Designing a minibinder for a dinitrogenase iron-molybdenum cofactor biosynthesis domain-containing protein

The bacterial target: MPMRVAIPDWDGHVSPVLDNANRCLLIEIEDGSVIGRETVVLAEGSPSSRALQLVKLRVDVLICCTITHALEAAIASHGVRVIRHICGSVKEVIDAFTVGGMIPQGFIMPGCLRRHREWEPPPE

The starting binder, 87 residues long: QSIYDTLSKDQLELMEDLLNAKKELENDPKATQSEIDRLGIVKQGIKDFIKSLNPGQSAVAKEMKKEVKSSQKTIDEKKAELKLLQQ

The two are predicted to dock like this:
Amino acid sequence: MPMRVAIPDWDGHVSPVLDNANRCLLIEIEDGSVIGRETVVLAEGSPSSRALQLVKLRVDVLICCTITHALEAAIASHGVRVIRHICGSVKEVIDAFTVGGMIPQGFIMPGCLRRHREWEPPPE
Amino acid sequence: QSIYDTLSKDQLELMEDLLNAKKELENDPKATQSEIDRLGIVKQGIKDFIKSLNPGQSAVAKEMKKEVKSSQKTIDEKKAELKLLQQ
């Protein structure tokens, strides 16, 4: 089953604040390869409304930079894995995640290393 | 203190993440394109944070606009330094 990954995109970089992001790159990963990608619009709304937008897009993993606790909790409550504090080019982040299933520490936003949590693939 | 008491817990944490990132990037003595790009992203994040503030939080907005200006100054300085190193 392909994994659907959402990354908020600002000028080719992971958007600095997810709560204000209005566009997102969706990618599908299967067997270590990107098999699909598209750009979608995220409408403004409450944390619950924005979380439901990701659920309707069948997002499995969200990769983002900063995110409020309210929005993160709403997204996670639907079983979406949130990998936060990621800073870097969207292309480099996708390449690293697709190959390794995790995002190296070099992508951690400065000053946030202690709060980063490595993403793990879902159990088979 | 004081003006920041008007911020919700979520707003305060977001501001702190952005300012901590700015501080660490500004304290890096290197002038690389990667550092310049990352400062630009953090500057944009602070601008986005300002847009999210309520009218009653205008004192915080004013302080955060100073942070945008100082981050732009640092970006300009590092760009000039990088240009000299490339000669």

All structures and outcomes here come from computed predictions, and none from measured binding.

1. What does A21G/E24D do to the starting binder? The pair is predicted to be tolerated, with no real gain, so the start remains the best design so far. The start has no reliable placement on the target. In this variant, both shortened residues in the first helix lie by one target loop: G21 grazes M109 and G111, and D24 rests against P110.

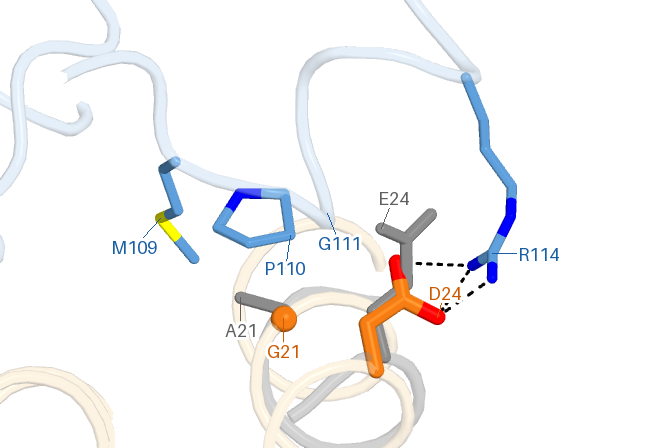
A21G and E24D near target M109, P110, G111 and R114, with old side chains gray, new ones orange and target residues blue. Dashes in these pictures mark polar contacts in a single prediction; the text counts only contacts that most of the models share.

2. How does L14S/Q44V fare? It is predicted to be damaging. The first helix trades a hydrophobic leucine for a small polar serine, and the second trades glutamine for valine. Both new residues are poorer helix formers, but with neither design reliably placed, contacts cannot explain the drop.

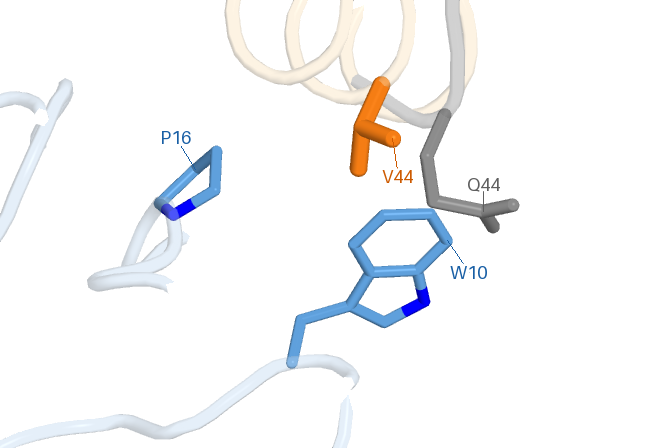
Q44V beside target W10 and P16.

3. What about D17E/G45M? These swaps are also predicted to be damaging. One lengthens an acid in the first helix, and the other adds a long side chain to the second. The binder's placement stays uncertain, leaving the cause open.

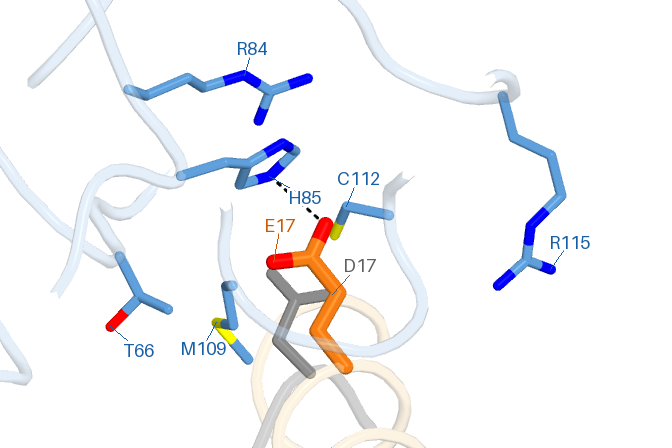
D17E among target T66, H85, M109 and R115.

4. What happens with S52N, in the second helix? It is predicted to be strongly advantageous, and becomes the best design so far. The binder now takes a well-defined position, with N52 hydrogen bonding to target N20. Asparagine reaches farther than serine and its amide can both donate and accept hydrogen bonds, which may help fix the helix in place.

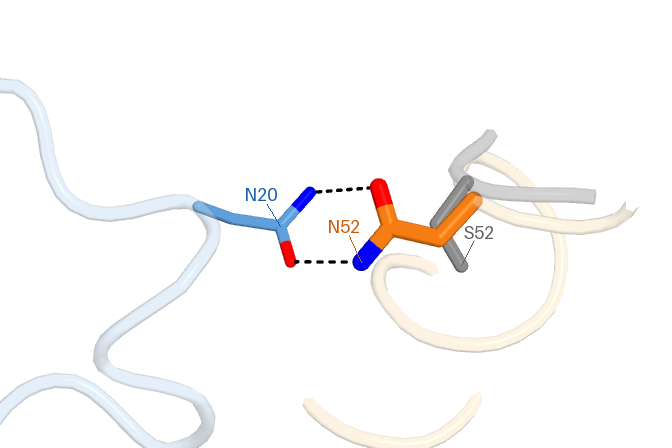
S52N next to target N20.

5. With N52 in place, what does D17S/I41T do? The prediction is that it is severely damaging, and the binder loses its clear position. Binder D17 had hydrogen bonded to target H85, while I41 lay against target H13, P16 and C87. Serine may be too short for that bond, and threonine offers less hydrophobic surface. Either could be responsible.

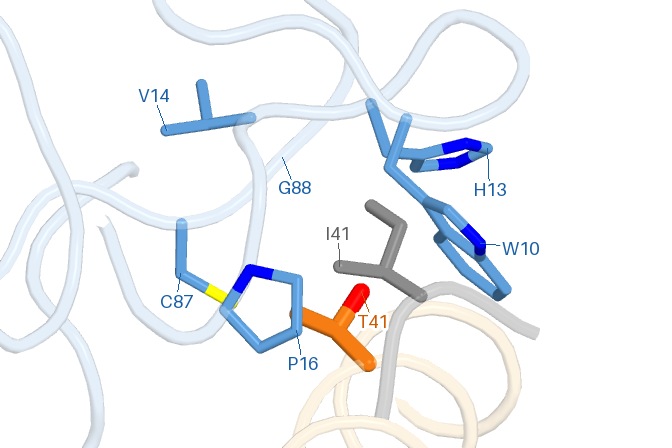
I41T amid target H13, P16 and C87.

6. How does the binder respond to G45F/K51T? This variant is predicted to be very damaging and cannot be placed reliably. Both original residues in the second helix made only glancing contact, G45 with target P16 and V17, and K51 with target N20. A phenyl ring may not fit where glycine sat, though the second swap clouds that reading.

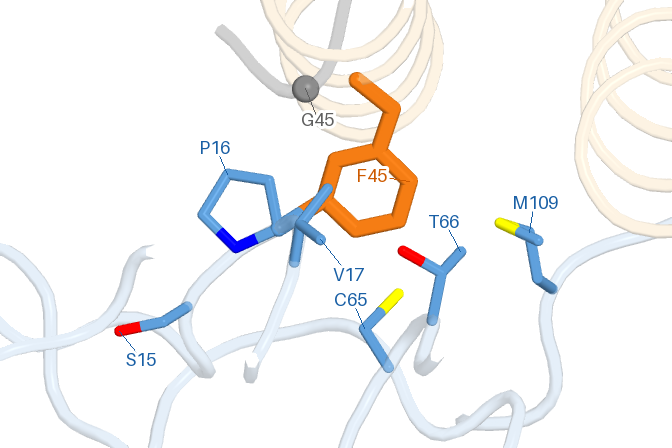
G45F near target P16, V17 and M109.

7. What comes of D10A/I41R? A heavily damaging effect is predicted, again with no dependable arrangement. Binder D10 had nestled against target T68 and H69 and hydrogen bonded to the backbone of H69 and A70, bonds that alanine's side chain cannot make. Arginine also brings a long, charged group to I41's largely nonpolar spot by target H13, P16 and C87.

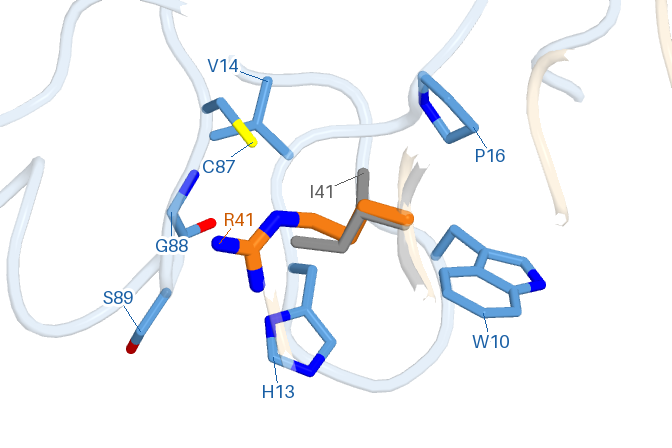
I41R, laid onto the earlier design's pose, with target H13, P16 and C87.

8. What does Q44F do by itself? It is predicted to be severely damaging, leaving the binder's position unresolved. Q44 had rested on target W10 and P16, which look like natural partners for an aromatic ring. The result suggests that this site prefers a side chain with a polar tip.

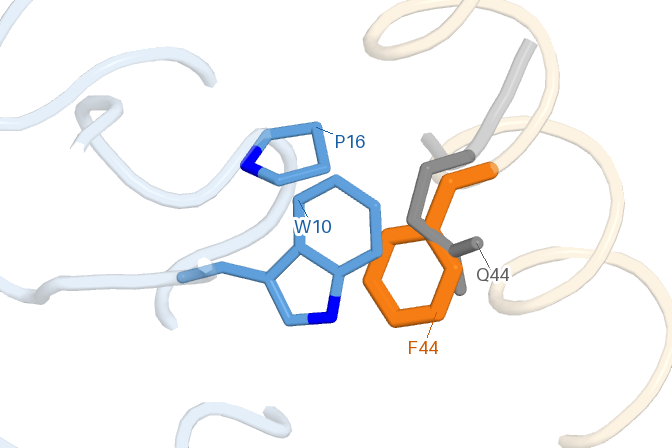
Q44F alongside target W10 and P16.

9. How does A21L/R38I turn out? The two together are predicted to be highly damaging, and no clear complex emerges. Binder A21 had fitted against target M109 and P110, where leucine may be too large. R38, in the second helix, had touched target C87 and P110 and hydrogen bonded to the backbone of I108, which isoleucine's side chain cannot do.

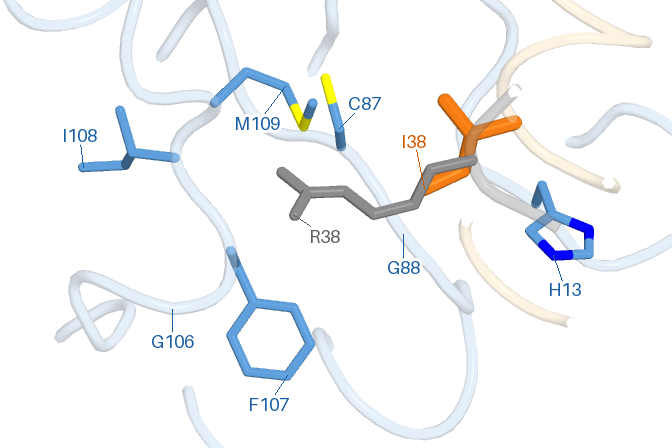
R38I near target C87, I108 and M109.

10. And D10E/R38I? This too is predicted to be very damaging, although the binder stays in place. E10 still touches target T68 and H69, and I38 still touches C87 and P110, but both positions lose their hydrogen bonds to the target backbone. Binder I41 also trades target C87 for W10, and D48 leaves target V17. Touching the same residues apparently does not replace those bonds.

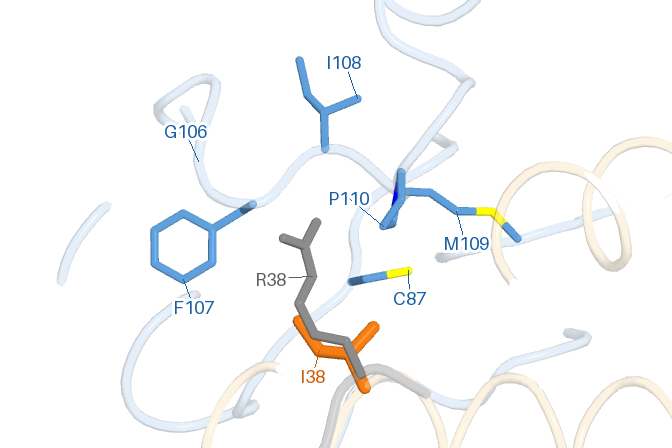
R38I with target C87, I108 and P110.

11. What is the effect of D37K/Q44Y? It is predicted to be damaging. In the second helix, D37 had touched target H13, whereas lysine finds no lasting partner. Y44 keeps the contacts with target W10 and P16. Farther along, binder D48 gains a hydrogen bond to target N20 but leaves V17, and N52 settles against N20. The drop is milder than with Q44F, perhaps because tyrosine has a polar tip.

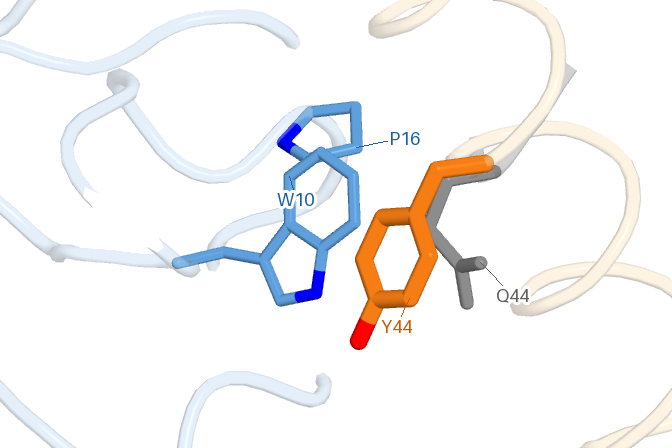
Q44Y against target W10 and P16.

12. Where does I41A/G45N lead? The prediction is a strongly damaging one, with the binder's placement in doubt. Alanine removes most of the side chain that met target H13, P16 and C87, while asparagine adds polar bulk beside target P16 and V17. A gap, crowding or both could explain it.

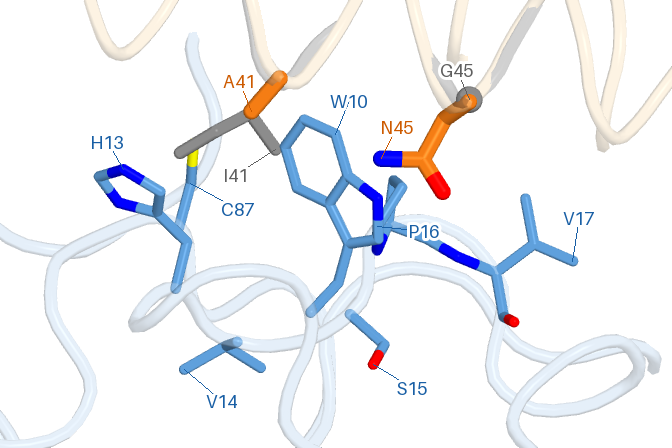
I41A and G45N, laid onto the earlier design's pose, near target H13, P16, V17 and C87.

13. What does E24Y/Q44K bring? It is predicted to be advantageous, and both swaps enter the best design so far. Y24 gives up glutamate's hydrogen bond to the backbone of target G111 and instead lies against both P110 and G111. K44 keeps the contacts with target W10 and P16, plausibly offering them its carbon chain while its charge stays in water. Binder D17 also gains contact with target M109. Neither swap can be credited alone.

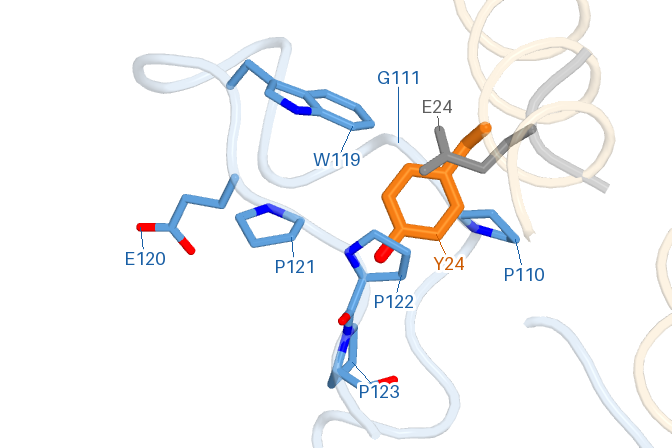
E24Y near target P110, G111 and W119.

14. How does E13Y/D48I compare? It is predicted to be severely damaging. Binder Y13 still touches target H69 but loses glutamate's hydrogen bond to it, and I48 meets target V17 and N20 as aspartate did. Binder D17 and L18 gain contact with target H85 and T66 respectively, while A21 leaves P110 and I41 leaves C87. The lost bond and loosened fit may both contribute.

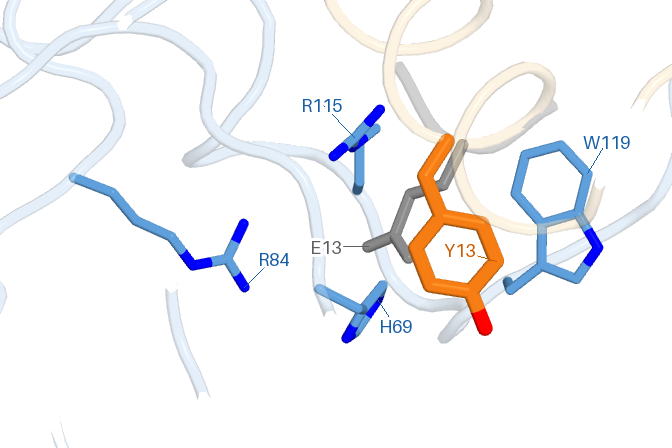
E13Y near target H69, R115 and W119.

15. What happens with Y24W/K44F? The pair is predicted to be heavily damaging, and the complex becomes uncertain. Tryptophan enlarges the ring that lay on target P110 and G111, and phenylalanine replaces the lysine by target W10 and P16. Since F44 was already damaging alone, this says little about W24.

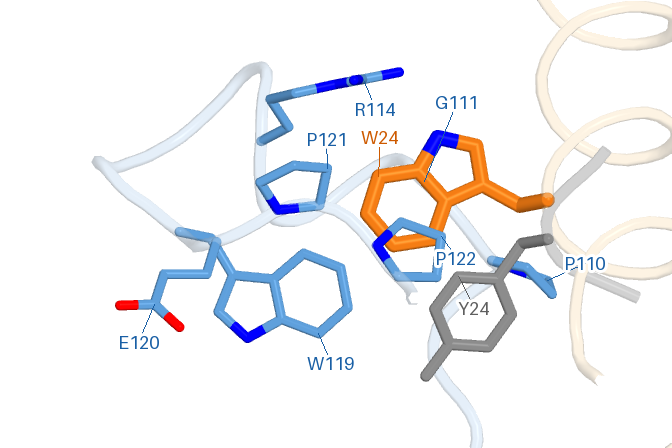
Y24W with target P110, G111 and R114.

16. How does G45Y fare alone? It is predicted to be very damaging, with no trustworthy placement. Glycine only brushed target P16 and V17, but light contact need not mean spare room. Methionine, phenylalanine and asparagine here also appeared in poorer variants, suggesting that the second helix needs glycine to approach the target closely.

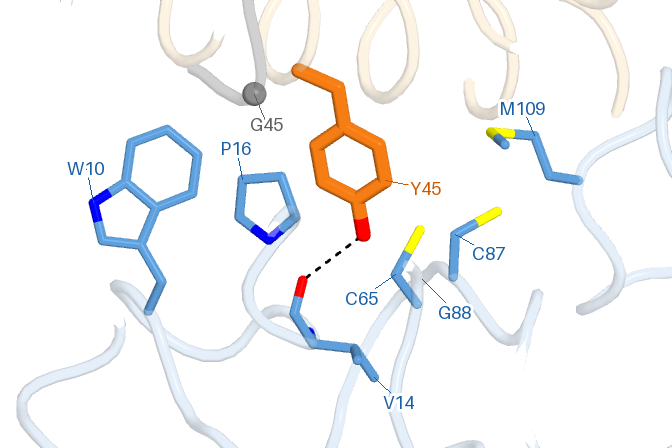
G45Y among target P16, C87 and M109.

17. Does T6V make a difference? It is predicted to be tolerated, and the best design so far stays as it is. This residue lies in a loop before the binder's first helix. Neither threonine nor the similarly shaped valine keeps contact with the target, which probably explains the indifference.

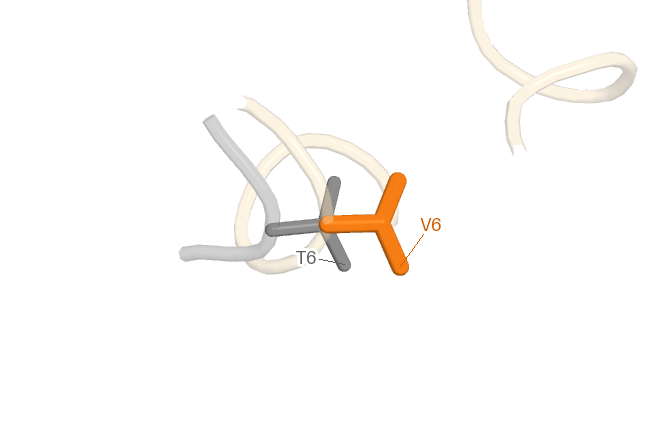
T6V, with no target residue close enough to be drawn.

18. What about L14K/L25F? A severely damaging result is predicted, and the binder no longer settles in a clear position. In the first helix, L14 had lain against target V17 and T66, and L25 against target P110. Lysine may put a charge where water is scarce, and phenylalanine may fit less well than leucine, but their effects cannot be separated.

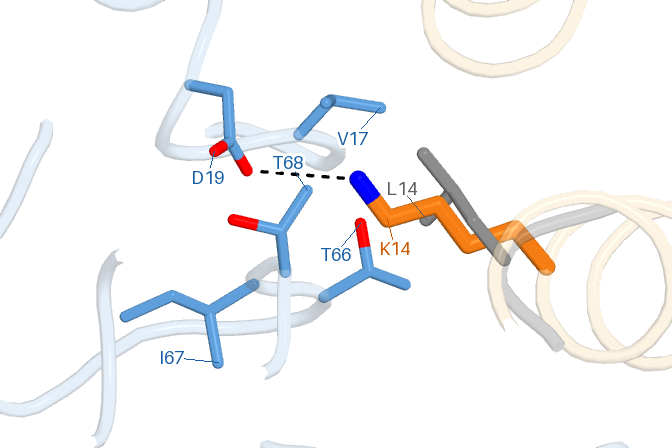
L14K near target V17, T66 and T68.

19. What does E13H/Y24Q do? It is predicted to be advantageous, and becomes the best design so far. Binder H13 keeps both the contact and the hydrogen bond with target H69, the bond that tyrosine lost. Q24 touches target P110 and G111 just as Y24 did, so a ring seems unnecessary there. Binder L18 gains contact with target T66, and I41 with G88. These additions may reflect a snugger fit, though neither swap was tested alone.

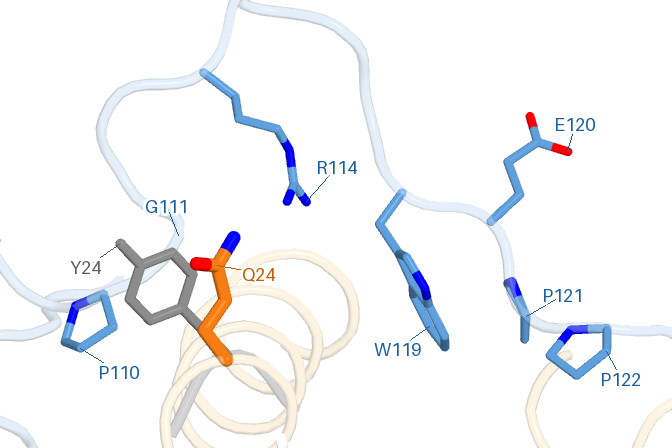
Y24Q beside target P110, G111 and R114.

The best design overall carries E13H/E24Q/Q44K/S52N. It is predicted to be far better than the start, and its modelled interface is well defined.

Its sequence: QSIYDTLSKDQLHLMEDLLNAKKQLENDPKATQSEIDRLGIVKKGIKDFIKNLNPGQSAVAKEMKKEVKSSQKTIDEKKAELKLLQQ

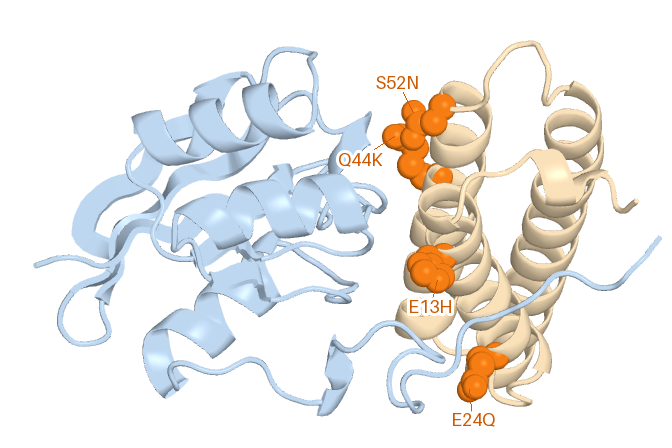
The whole final complex, with the target pale blue, the binder pale orange and side chains that differ from the start as orange spheres.

For this target, the predictions favor two helices held by well-placed hydrogen bonds. Binder N52, bonding to target N20, has the clearest support. The others to keep are D10 to the backbone of target H69 and A70, binder H13 to target H69, D17 to target H85, and R38 to the backbone of target I108. Binder E16 also bonds to the backbone of target W119, though it was never varied.

Between these anchors, the predictions favor modest nonpolar side chains: binder L14 and L18 by target T66, A21 and L25 by target P110, and I41 against target H13, P16, C87 and G88. They also favor glycine at binder position 45, a flexible, polar-tipped residue such as lysine at 44, and an uncharged one such as glutamine at 24.

The clearest things to avoid are bulk at position 45 and phenylalanine at 44. Replacing I41 or removing the anchoring hydrogen bonds also looks costly, although that evidence comes from paired swaps.